A phenylalanine side chain projects from a strand at the binding site of the target, a bacterial pyridoxamine 5'-phosphate oxidase-like domain-containing protein. The surrounding strands, helices and loops present a mixture of nonpolar, polar and charged residues to a 63-residue minibinder, which faces them with two helices.

Target sequence: MDLIQEFNRVMNETNRISLATTVDNIPNVRVVNFYNNPQNKKIVYFASFRGSSKTLYLLQNNIVAFTTIPVSNESSEHVRVKNAIVKKSDLTIYDLKNGFIKKLPSYKKIIEKAGDILDVYEISFNEADVILDLGKGGKVTF

Starting binder sequence: MSEEERERERKMQKALAELEFLTKALYAAEAAYKESGGSEELAKIIKRLNEMLFRVFDYLQSL

The predicted pose of the binder on its target:
Amino acid sequence: MDLIQEFNRVMNETNRISLATTVDNIPNVRVVNFYNNPQNKKIVYFASFRGSSKTLYLLQNNIVAFTTIPVSNESSEHVRVKNAIVKKSDLTIYDLKNGFIKKLPSYKKIIEKAGDILDVYEISFNEADVILDLGKGGKVTF
Amino acid sequence: MSEEERERERKMQKALAELEFLTKALYAAEAAYKESGGSEELAKIIKRLNEMLFRVFDYLQSL
């Protein structure tokens, strides 16, 4: 089993993460759509609008964790990441437009209607847990 | 298209329409705020529009 190949497959097949954040030891979790560039396995992108106070808290504590959300009730496949670092990206949603739309077709309309108020965030990580089935999967390190 | 997919699409289109409306309202309120030299009433309106936009975007991402 090639765990890096399975990591790539699961990341490509899933569209949402549950993103865990903390501020002052108070946890928060939120579902976001994400884009992953297959040529850089260690970064996940998500968008948030610039007026969101909850996104601004990421600038105070940039250590996050996430899990992908399985595509259906019949799939247990997901990726878990801990001790990841989030930052506001230097890239705009327009720079990543083609990647976001290819992965998430609804982003065509989202960008068209609200692209100027969206910021992009990057989540960087060095390892991930891949869960495929009972007793199948493992840790990948990049 | 399954019945579940059609319902999700209806929810998506409704939320996208609300996103468009609120974004246009935000731009207009921000422009008026600047022209007024920082009206406190327009600042309150902008704050509320940002809160509504957050909820619509969060909803879109949960679909």
């Amino acid at each position: 089993m090639d765990l890096i190949q399975e990591f790539n497959r699961v990341m490509n097949e899933t569209n949402r993460i549950s993103l865990a954040t903390t501020v002052d030891n108070i946890p928060n979790v939120r579902v976001v759509n994400f884009y992953n560039n297959p040529q850089n396995k260690k970064i996940v992108y998500f968008a948030s609008f610039r007026g969101s106070s909850k996104t601004l808290y990421l600038l105070q504590n940039n250590i996050v964790a996430f899990t992908t959300i399985p595509v259906s009730n019949e799939s247990s496949e997901h990726v878990r990441v801990k001790n990841a670092i989030v930052k506001k990206s230097d890239l705009t949603i327009y720079d990543l437009k083609n990647g976001f739309i290819k992965k998430l077709p609804s982003y065509k309309k989202i960008i068209e209607k609200a692209g100027d108020i969206l910021d992009v965030y990057e989540i960087s990580f060095n390892e991930a847990d891949v869960i495929l089935d009972l007793g199948k999967g493992g840790k990948v390190t990049f | 298209m399954s019945e579940e997919e059609r319902e999700r699409e209806r929810k998506m289109q409704k939320a996208l329409a609300e996103l468009e409306f609120l974004t246009k309202a935000l731009y207009a309120a921000e422009a008026a705020y600047k022209e007024s030299g920082g009206s406190e009433e327009l600042a309150k309106i902008i704050k509320r529009l940002n809160e509504m936009l957050f909820r619509v975007f969060d909803y879109l991402q949960s679909l």

All structures here are models, and every effect on binding is a computed estimate that has not been checked by experiment. Each design adds one mutation to the best sequence so far, called the working design, and is compared with it.

## Design 1: F54L

In helix 2 of the binder, F54 rests against target K54. Replacing its ring with a smaller aliphatic side chain, F54L, is predicted to be neutral. The leucine only grazes target F49 and S52. Since the K54 contact goes at no apparent cost, the ring probably contributes little here. The starting sequence remains the working design.

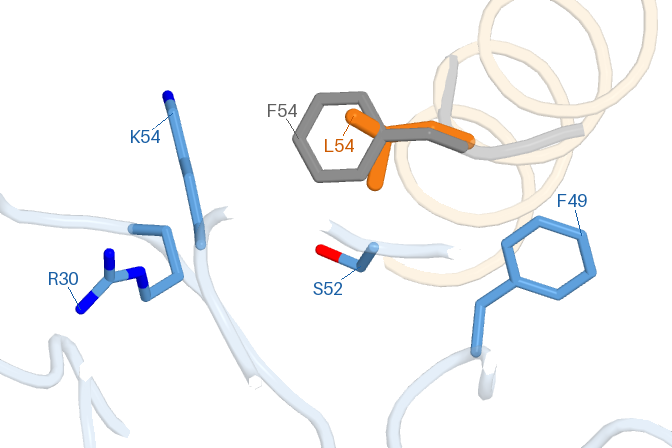
F54L near target R30, F49, S52 and K54, with the old side chain in gray, the new one in orange and target residues in blue. These views use one predicted model apiece and draw its polar contacts as dashes; the discussion ignores those that don't recur across predictions.

## Design 2: N50W

N50W puts a large aromatic residue in place of a helix 2 asparagine that touches target F49. The mutation is predicted to improve binding. The tryptophan keeps the F49 contact and reaches target R50, G51 and I117. Elsewhere, binder L19 and F57 come into contact with F49, and F57 also meets target Y107. The broad indole likely covers surface that asparagine leaves open, and may help seat the other nonpolar residues. N50W is carried forward.

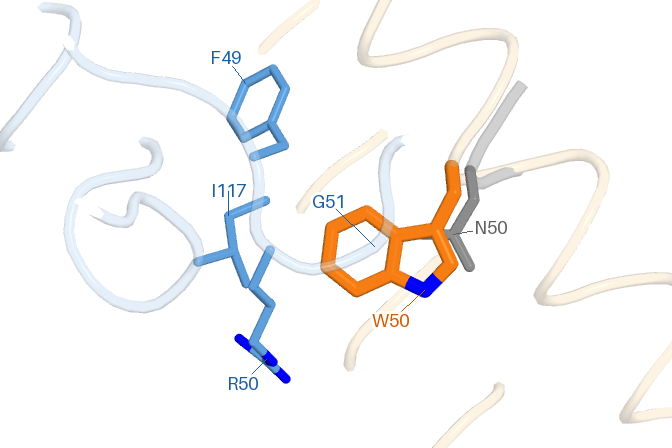
N50W with target F49, R50, G51 and I117.

## Design 3: L16Q

Binder L16, in helix 1, lies against K109 and I110 of a target helix. L16Q makes this position polar and is predicted to be harmless, though no better. Glutamine stays beside K109, gives up I110 and forms a hydrogen bond to the backbone of target S106, while binder Q61 gains one to target Y107. The polar gains may offset the lost nonpolar contact. The working design keeps L16.

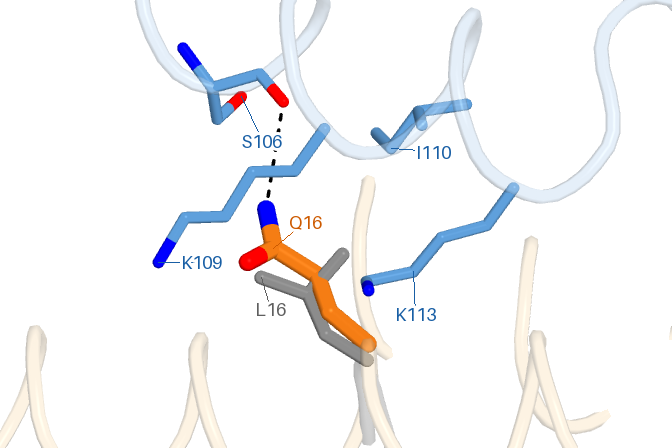
L16Q beside target S106, K109, I110 and K113.

## Design 4: Y27H

Further along helix 1, Y27 contacts target I117. Y27H, which substitutes a smaller and more polar ring, is predicted to be beneficial. Histidine exchanges the I117 contact for a hydrogen bond to the adjacent target loop residue, D116. An imidazole can donate a hydrogen bond to a carboxylate, and this pairing may be worth more than contact with an isoleucine that other binder residues already cover. The working design becomes Y27H/N50W.

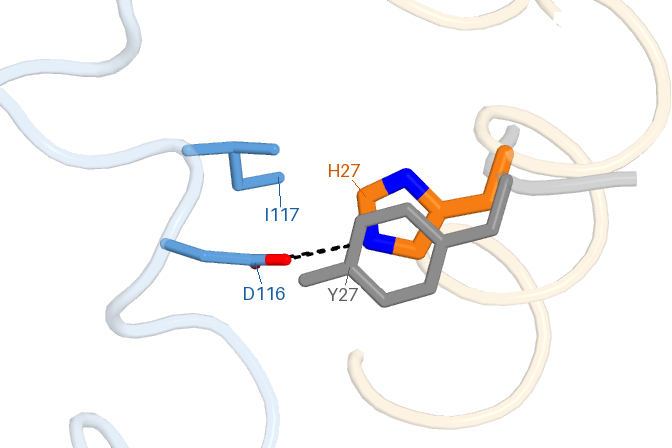
Y27H next to target D116 and I117.

## Design 5: F57S

The ring of binder F57, in helix 2, sits among target A47, F49, Y107, I110 and L118. F57S replaces it with a small polar side chain and is predicted to destabilize the complex severely. Serine touches only F49. The salt bridge from binder E30 to target R50 also disappears, as does the hydrogen bond from the binder S62 backbone to target R16. Emptying this hydrophobic pocket appears to disturb the interface well beyond the mutated position, and F57 is retained.

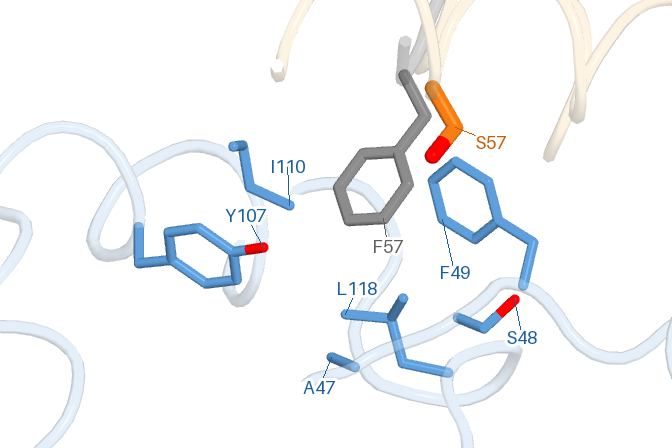
F57S among target A47, S48, F49, Y107, I110 and L118.

## Design 6: F54E

F54E introduces a negative charge where the binder's phenylalanine leans on target K54. This mutation is predicted to stabilize the complex. Glutamate lies along target R30 and S52, forming a salt bridge with R30 and a hydrogen bond to target S53. Together with the neutral leucine result, this suggests that the patch, with its basic and hydroxyl groups, offers more to a carboxylate than to either nonpolar side chain. The working design is now Y27H/N50W/F54E.

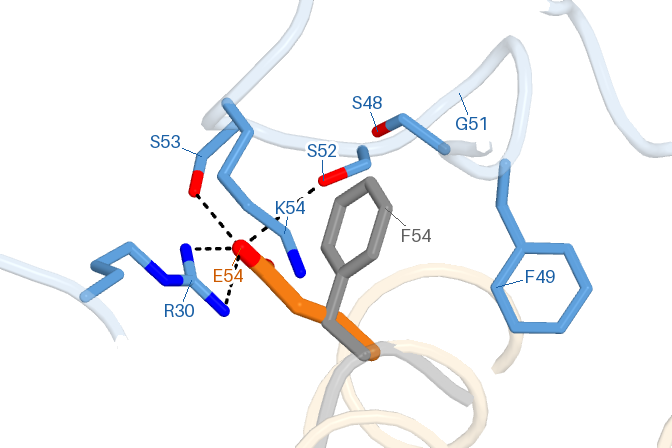
F54E with nearby target residues, including R30, S52, S53 and K54.

## Design 7: Q13E

Binder Q13, in helix 1, has no persistent contact with the target. Its conversion to an acid, Q13E, is predicted to leave binding essentially unchanged. The glutamate does form a salt bridge with target K109, but an ion pair at the exposed rim may barely repay the cost of shedding water and ordering flexible side chains. The mutation is not carried forward.

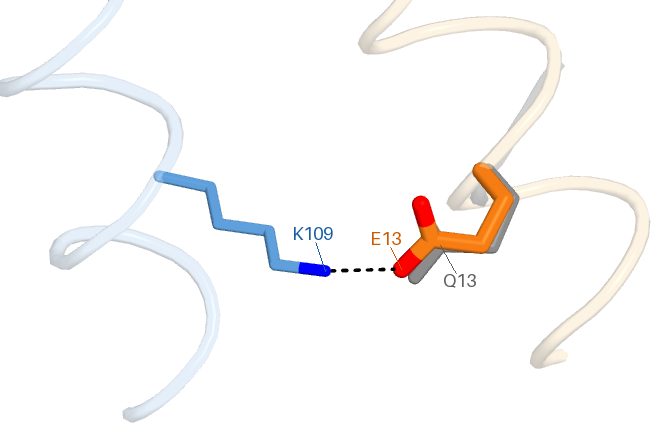
Q13E and target K109.

## Design 8: W50D

W50D substitutes a short acidic residue for the binder tryptophan that spans target F49, R50, G51 and I117. The change is predicted to be deleterious. Aspartate retains only F49. Binder L19 and F57 lose their own contacts with F49, and F57 also parts from target I110. New contacts from binder L26 to F49 and from Q61 to target Y107 apparently do not compensate. The pattern supports the idea that the indole helps organize the surrounding packing, and W50 stays.

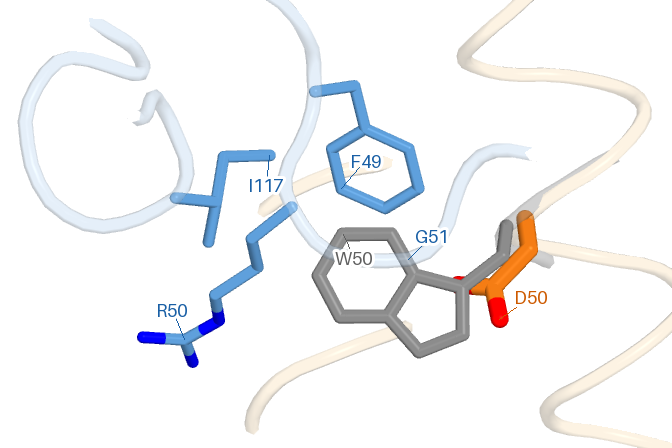
W50D beside target F49, R50, G51 and I117.

## Design 9: F57V

F57V keeps binder position 57 nonpolar but shortens the side chain that reaches target A47, F49, Y107, I110 and L118. It is predicted to impair binding greatly. Like serine, valine contacts F49 alone. Binder L16 also loses target I110, and the hydrogen bonds from binder Q61 and S62 to target N33 and R16, respectively, are gone. Hydrophobicity without sufficient reach seems inadequate for this pocket, and valine's modest helix propensity may add to the cost. The working design is unchanged.

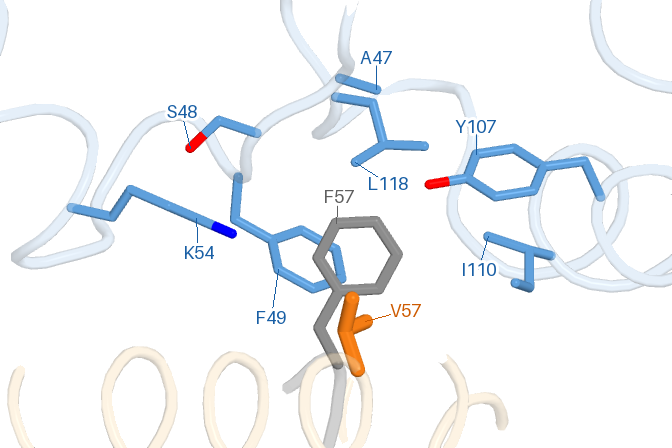
F57V with target residues including A47, F49, Y107, I110 and L118.

## Design 10: T23V

In binder helix 1, T23 touches target A114 and I117. T23V swaps its hydroxyl for a methyl group, a change predicted to be neutral. Valine keeps only the A114 contact, while binder L53 loses I117 and binder E54 loses its salt bridge to target R30. The similar shapes of valine and threonine may account for the tolerance, although the contacts do not explain why these losses cost so little. T23 is kept.

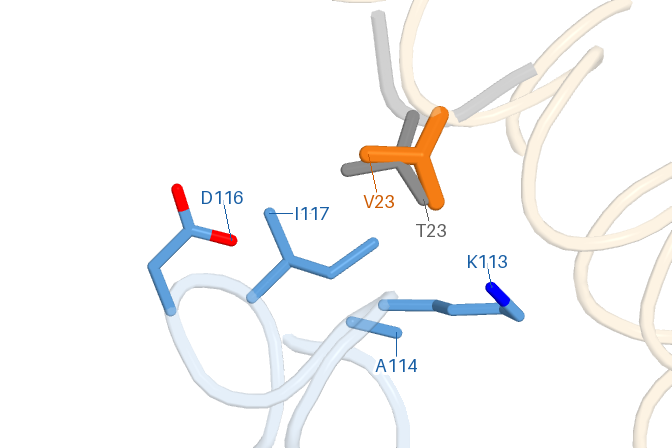
T23V near target K113, A114, D116 and I117.

## Design 11: T23D

At the same binder position, T23D places a carboxylate where threonine meets target A114 and I117. This substitution is predicted to be harmful. The aspartate loses those contacts and sits close to the like charge of target D116. Binder L19 gains a contact with target K113, but the S62 backbone loses its hydrogen bond to target R16. Because uncharged valine is tolerated, repulsion from D116 is a plausible cause. The mutation is set aside.

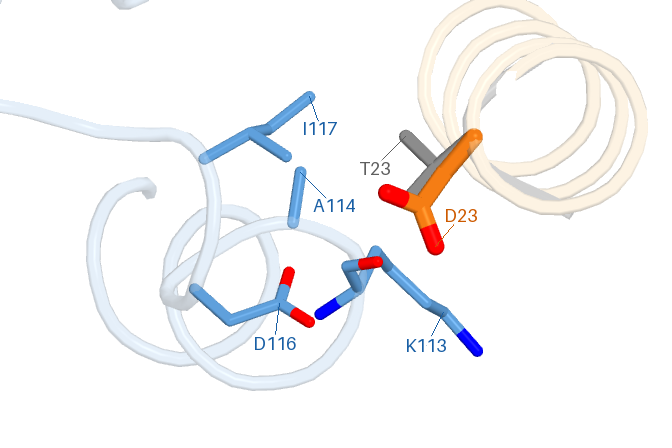
T23D with target K113, A114, D116 and I117.

## Design 12: S62T

Near the binder's C terminus, S62 forms a hydrogen bond through its backbone to target R16. S62T adds a methyl group and is predicted to neither improve nor impair binding. Threonine preserves that bond, and the binder Q61 backbone gains one to target N33. An interaction made by the main chain is probably insensitive to so small a change in the side chain. The working design retains serine.

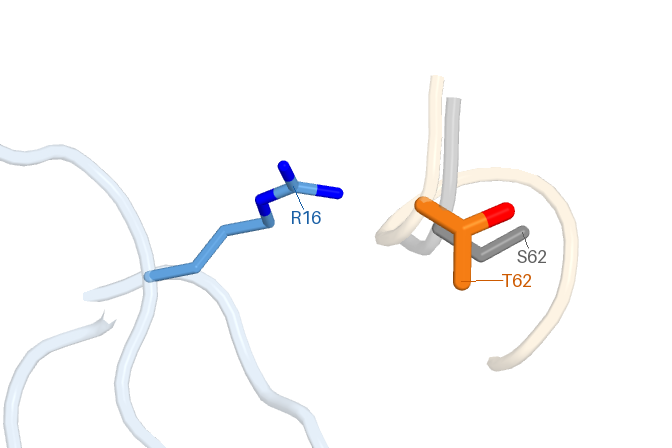
S62T and target R16.

## Design 13: L53D

Binder L53, in helix 2, is in contact with target F49 and I117. L53D, which turns this nonpolar residue into an acid, is predicted to be strongly deleterious. Aspartate still touches F49 but no longer reaches I117. The neighboring polar network also comes apart: binder E54 loses its bonds to target R30 and S53, and binder D58 loses its salt bridge to R30. Pressing a charge against a hydrophobic surface is likely costly and may shift this part of the helix. L53 remains in place.

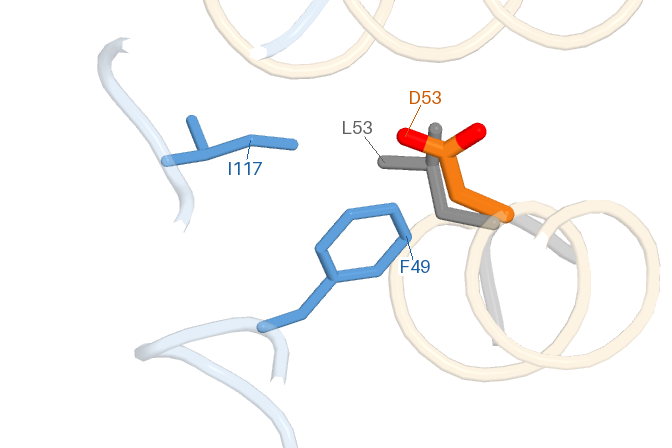
L53D beside target F49 and I117.

## Design 14: L19E

L19E puts glutamate in place of a binder helix 1 leucine that nestles against target F49, I110 and A114. The mutation is predicted to destabilize the complex markedly. No reliable binding arrangement emerges for this design, so its contacts cannot be described. Judging from the leucine's surroundings, a carboxylate would probably be stripped of water among side chains that cannot bond with it. The working design keeps L19.

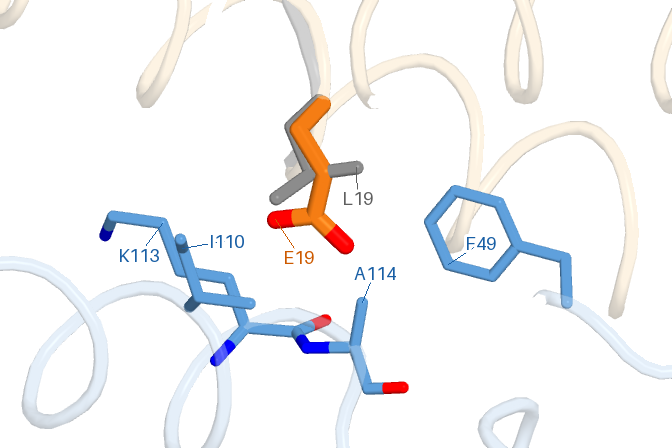
L19E, overlaid on the working design's pose, with target F49, I110, K113 and A114.

## Design 15: E30D

Binder E30, in helix 1, forms a salt bridge with target R50. Shortening it by a methylene group, E30D, is predicted to be harmless but of no benefit. Aspartate makes no lasting contact with the target, which suggests that the original bridge adds little. This mirrors Q13E, where adding a peripheral ion pair likewise makes no clear difference. E30 is retained.

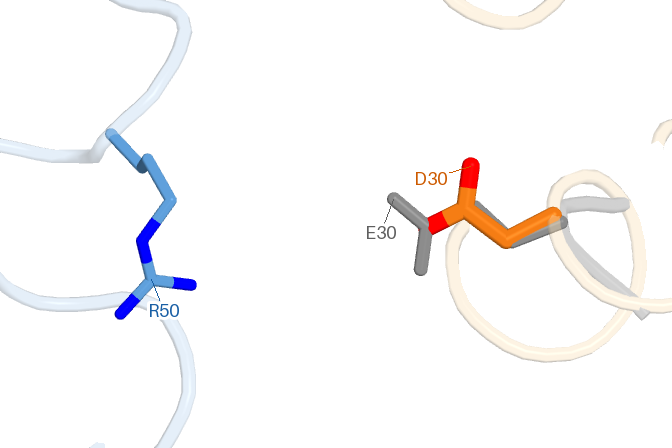
E30D and target R50.

## Design 16: L26Y

L26Y introduces a phenol ring at a binder helix 1 position where leucine touches target I117. The effect is predicted to be neutral. Tyrosine contacts the same isoleucine and finds no further partner. The position seems to have room for a larger residue, with the extra bulk perhaps lying toward solvent. The mutation is not adopted.

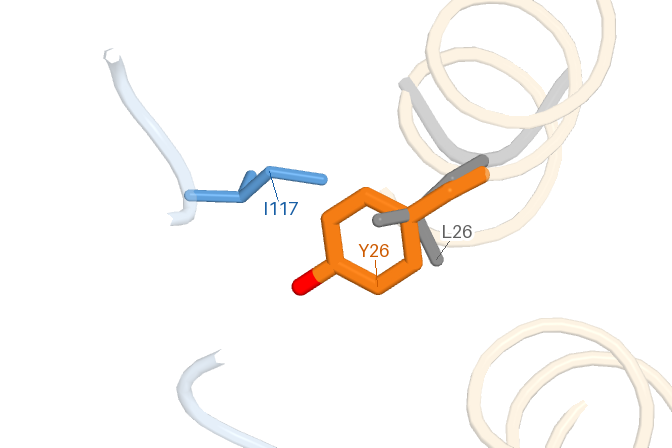
L26Y next to target I117.

## Design 17: W50R

With W50R, a long, positively charged side chain replaces the binder indole that covers target F49, R50, G51 and I117. This is predicted to be very harmful. The new arginine only brushes the target's own R50, and a hydrogen bond gained between binder E54 and the backbone of target S53 does not appear to make up the loss. Missing aromatic packing, perhaps compounded by repulsion between the arginines, is the likely cause. Tryptophan stays, having fared better here than asparagine, aspartate or arginine.

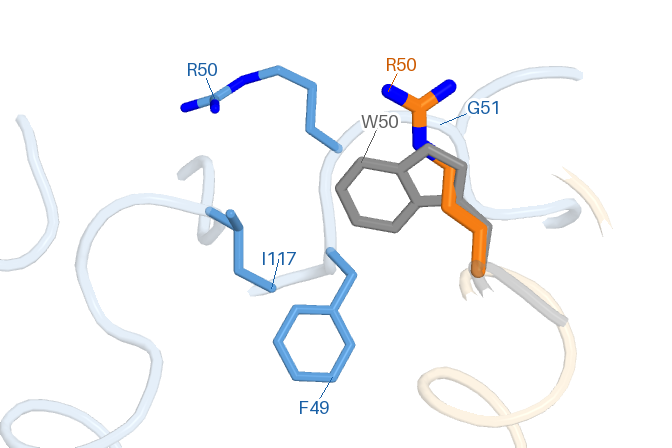
Binder mutation W50R with target F49, R50, G51 and I117.

## Design 18: F57Y

F57Y adds a hydroxyl to the binder ring enclosed by target A47, F49, Y107, I110 and L118. It is predicted to neither stabilize nor destabilize the complex. Tyrosine keeps these contacts except I110 and forms hydrogen bonds to the A47 backbone and to Y107, while binder L19 gains contact with target K113. The new bonds may simply repay the cost of burying a hydroxyl. Set against serine and valine, the result points to the large ring as the feature that matters. F57 is kept.

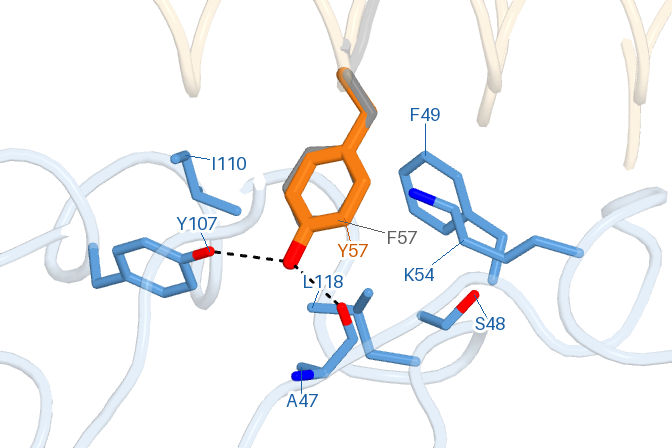
F57Y among target residues including A47, F49, Y107, I110 and L118.

## The final design and its interface

The best design overall is Y27H/N50W/F54E. It is predicted to bind far better than the starting sequence, and its interface is modeled with confidence.

Final binder sequence: MSEEERERERKMQKALAELEFLTKALHAAEAAYKESGGSEELAKIIKRLWEMLERVFDYLQSL

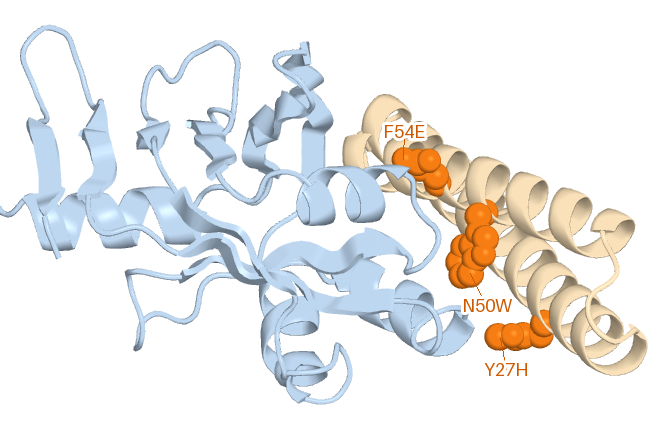
The whole final complex, with the target in pale blue, the binder in pale orange and the side chains changed by Y27H/N50W/F54E as orange spheres.

The predictions favor a binder that surrounds target F49 and the nearby I110 and I117 with nonpolar side chains. Binder positions 19, 50, 53 and 57 carry this core. They are best served, among the residues tried, by leucine at 19 and 53, a broad tryptophan ring at 50, and phenylalanine or tyrosine at 57 to fill the pocket lined by target A47, Y107 and L118.

Around the core, the models prefer polar residues matched to specific partners: histidine at binder position 27 for target D116, and glutamate at 54 for target R30 and S53. Binder position 23 suits a small uncharged residue such as threonine or valine. Positions 13, 16, 26, 30 and 62 each tolerate the one substitution examined, and the salt bridges at 13 and 30 bring little predicted benefit. The changes to avoid are a small side chain at 57, an acid at 19 or 53, either charge in place of the ring at 50, and a carboxylate at 23, next to target D116.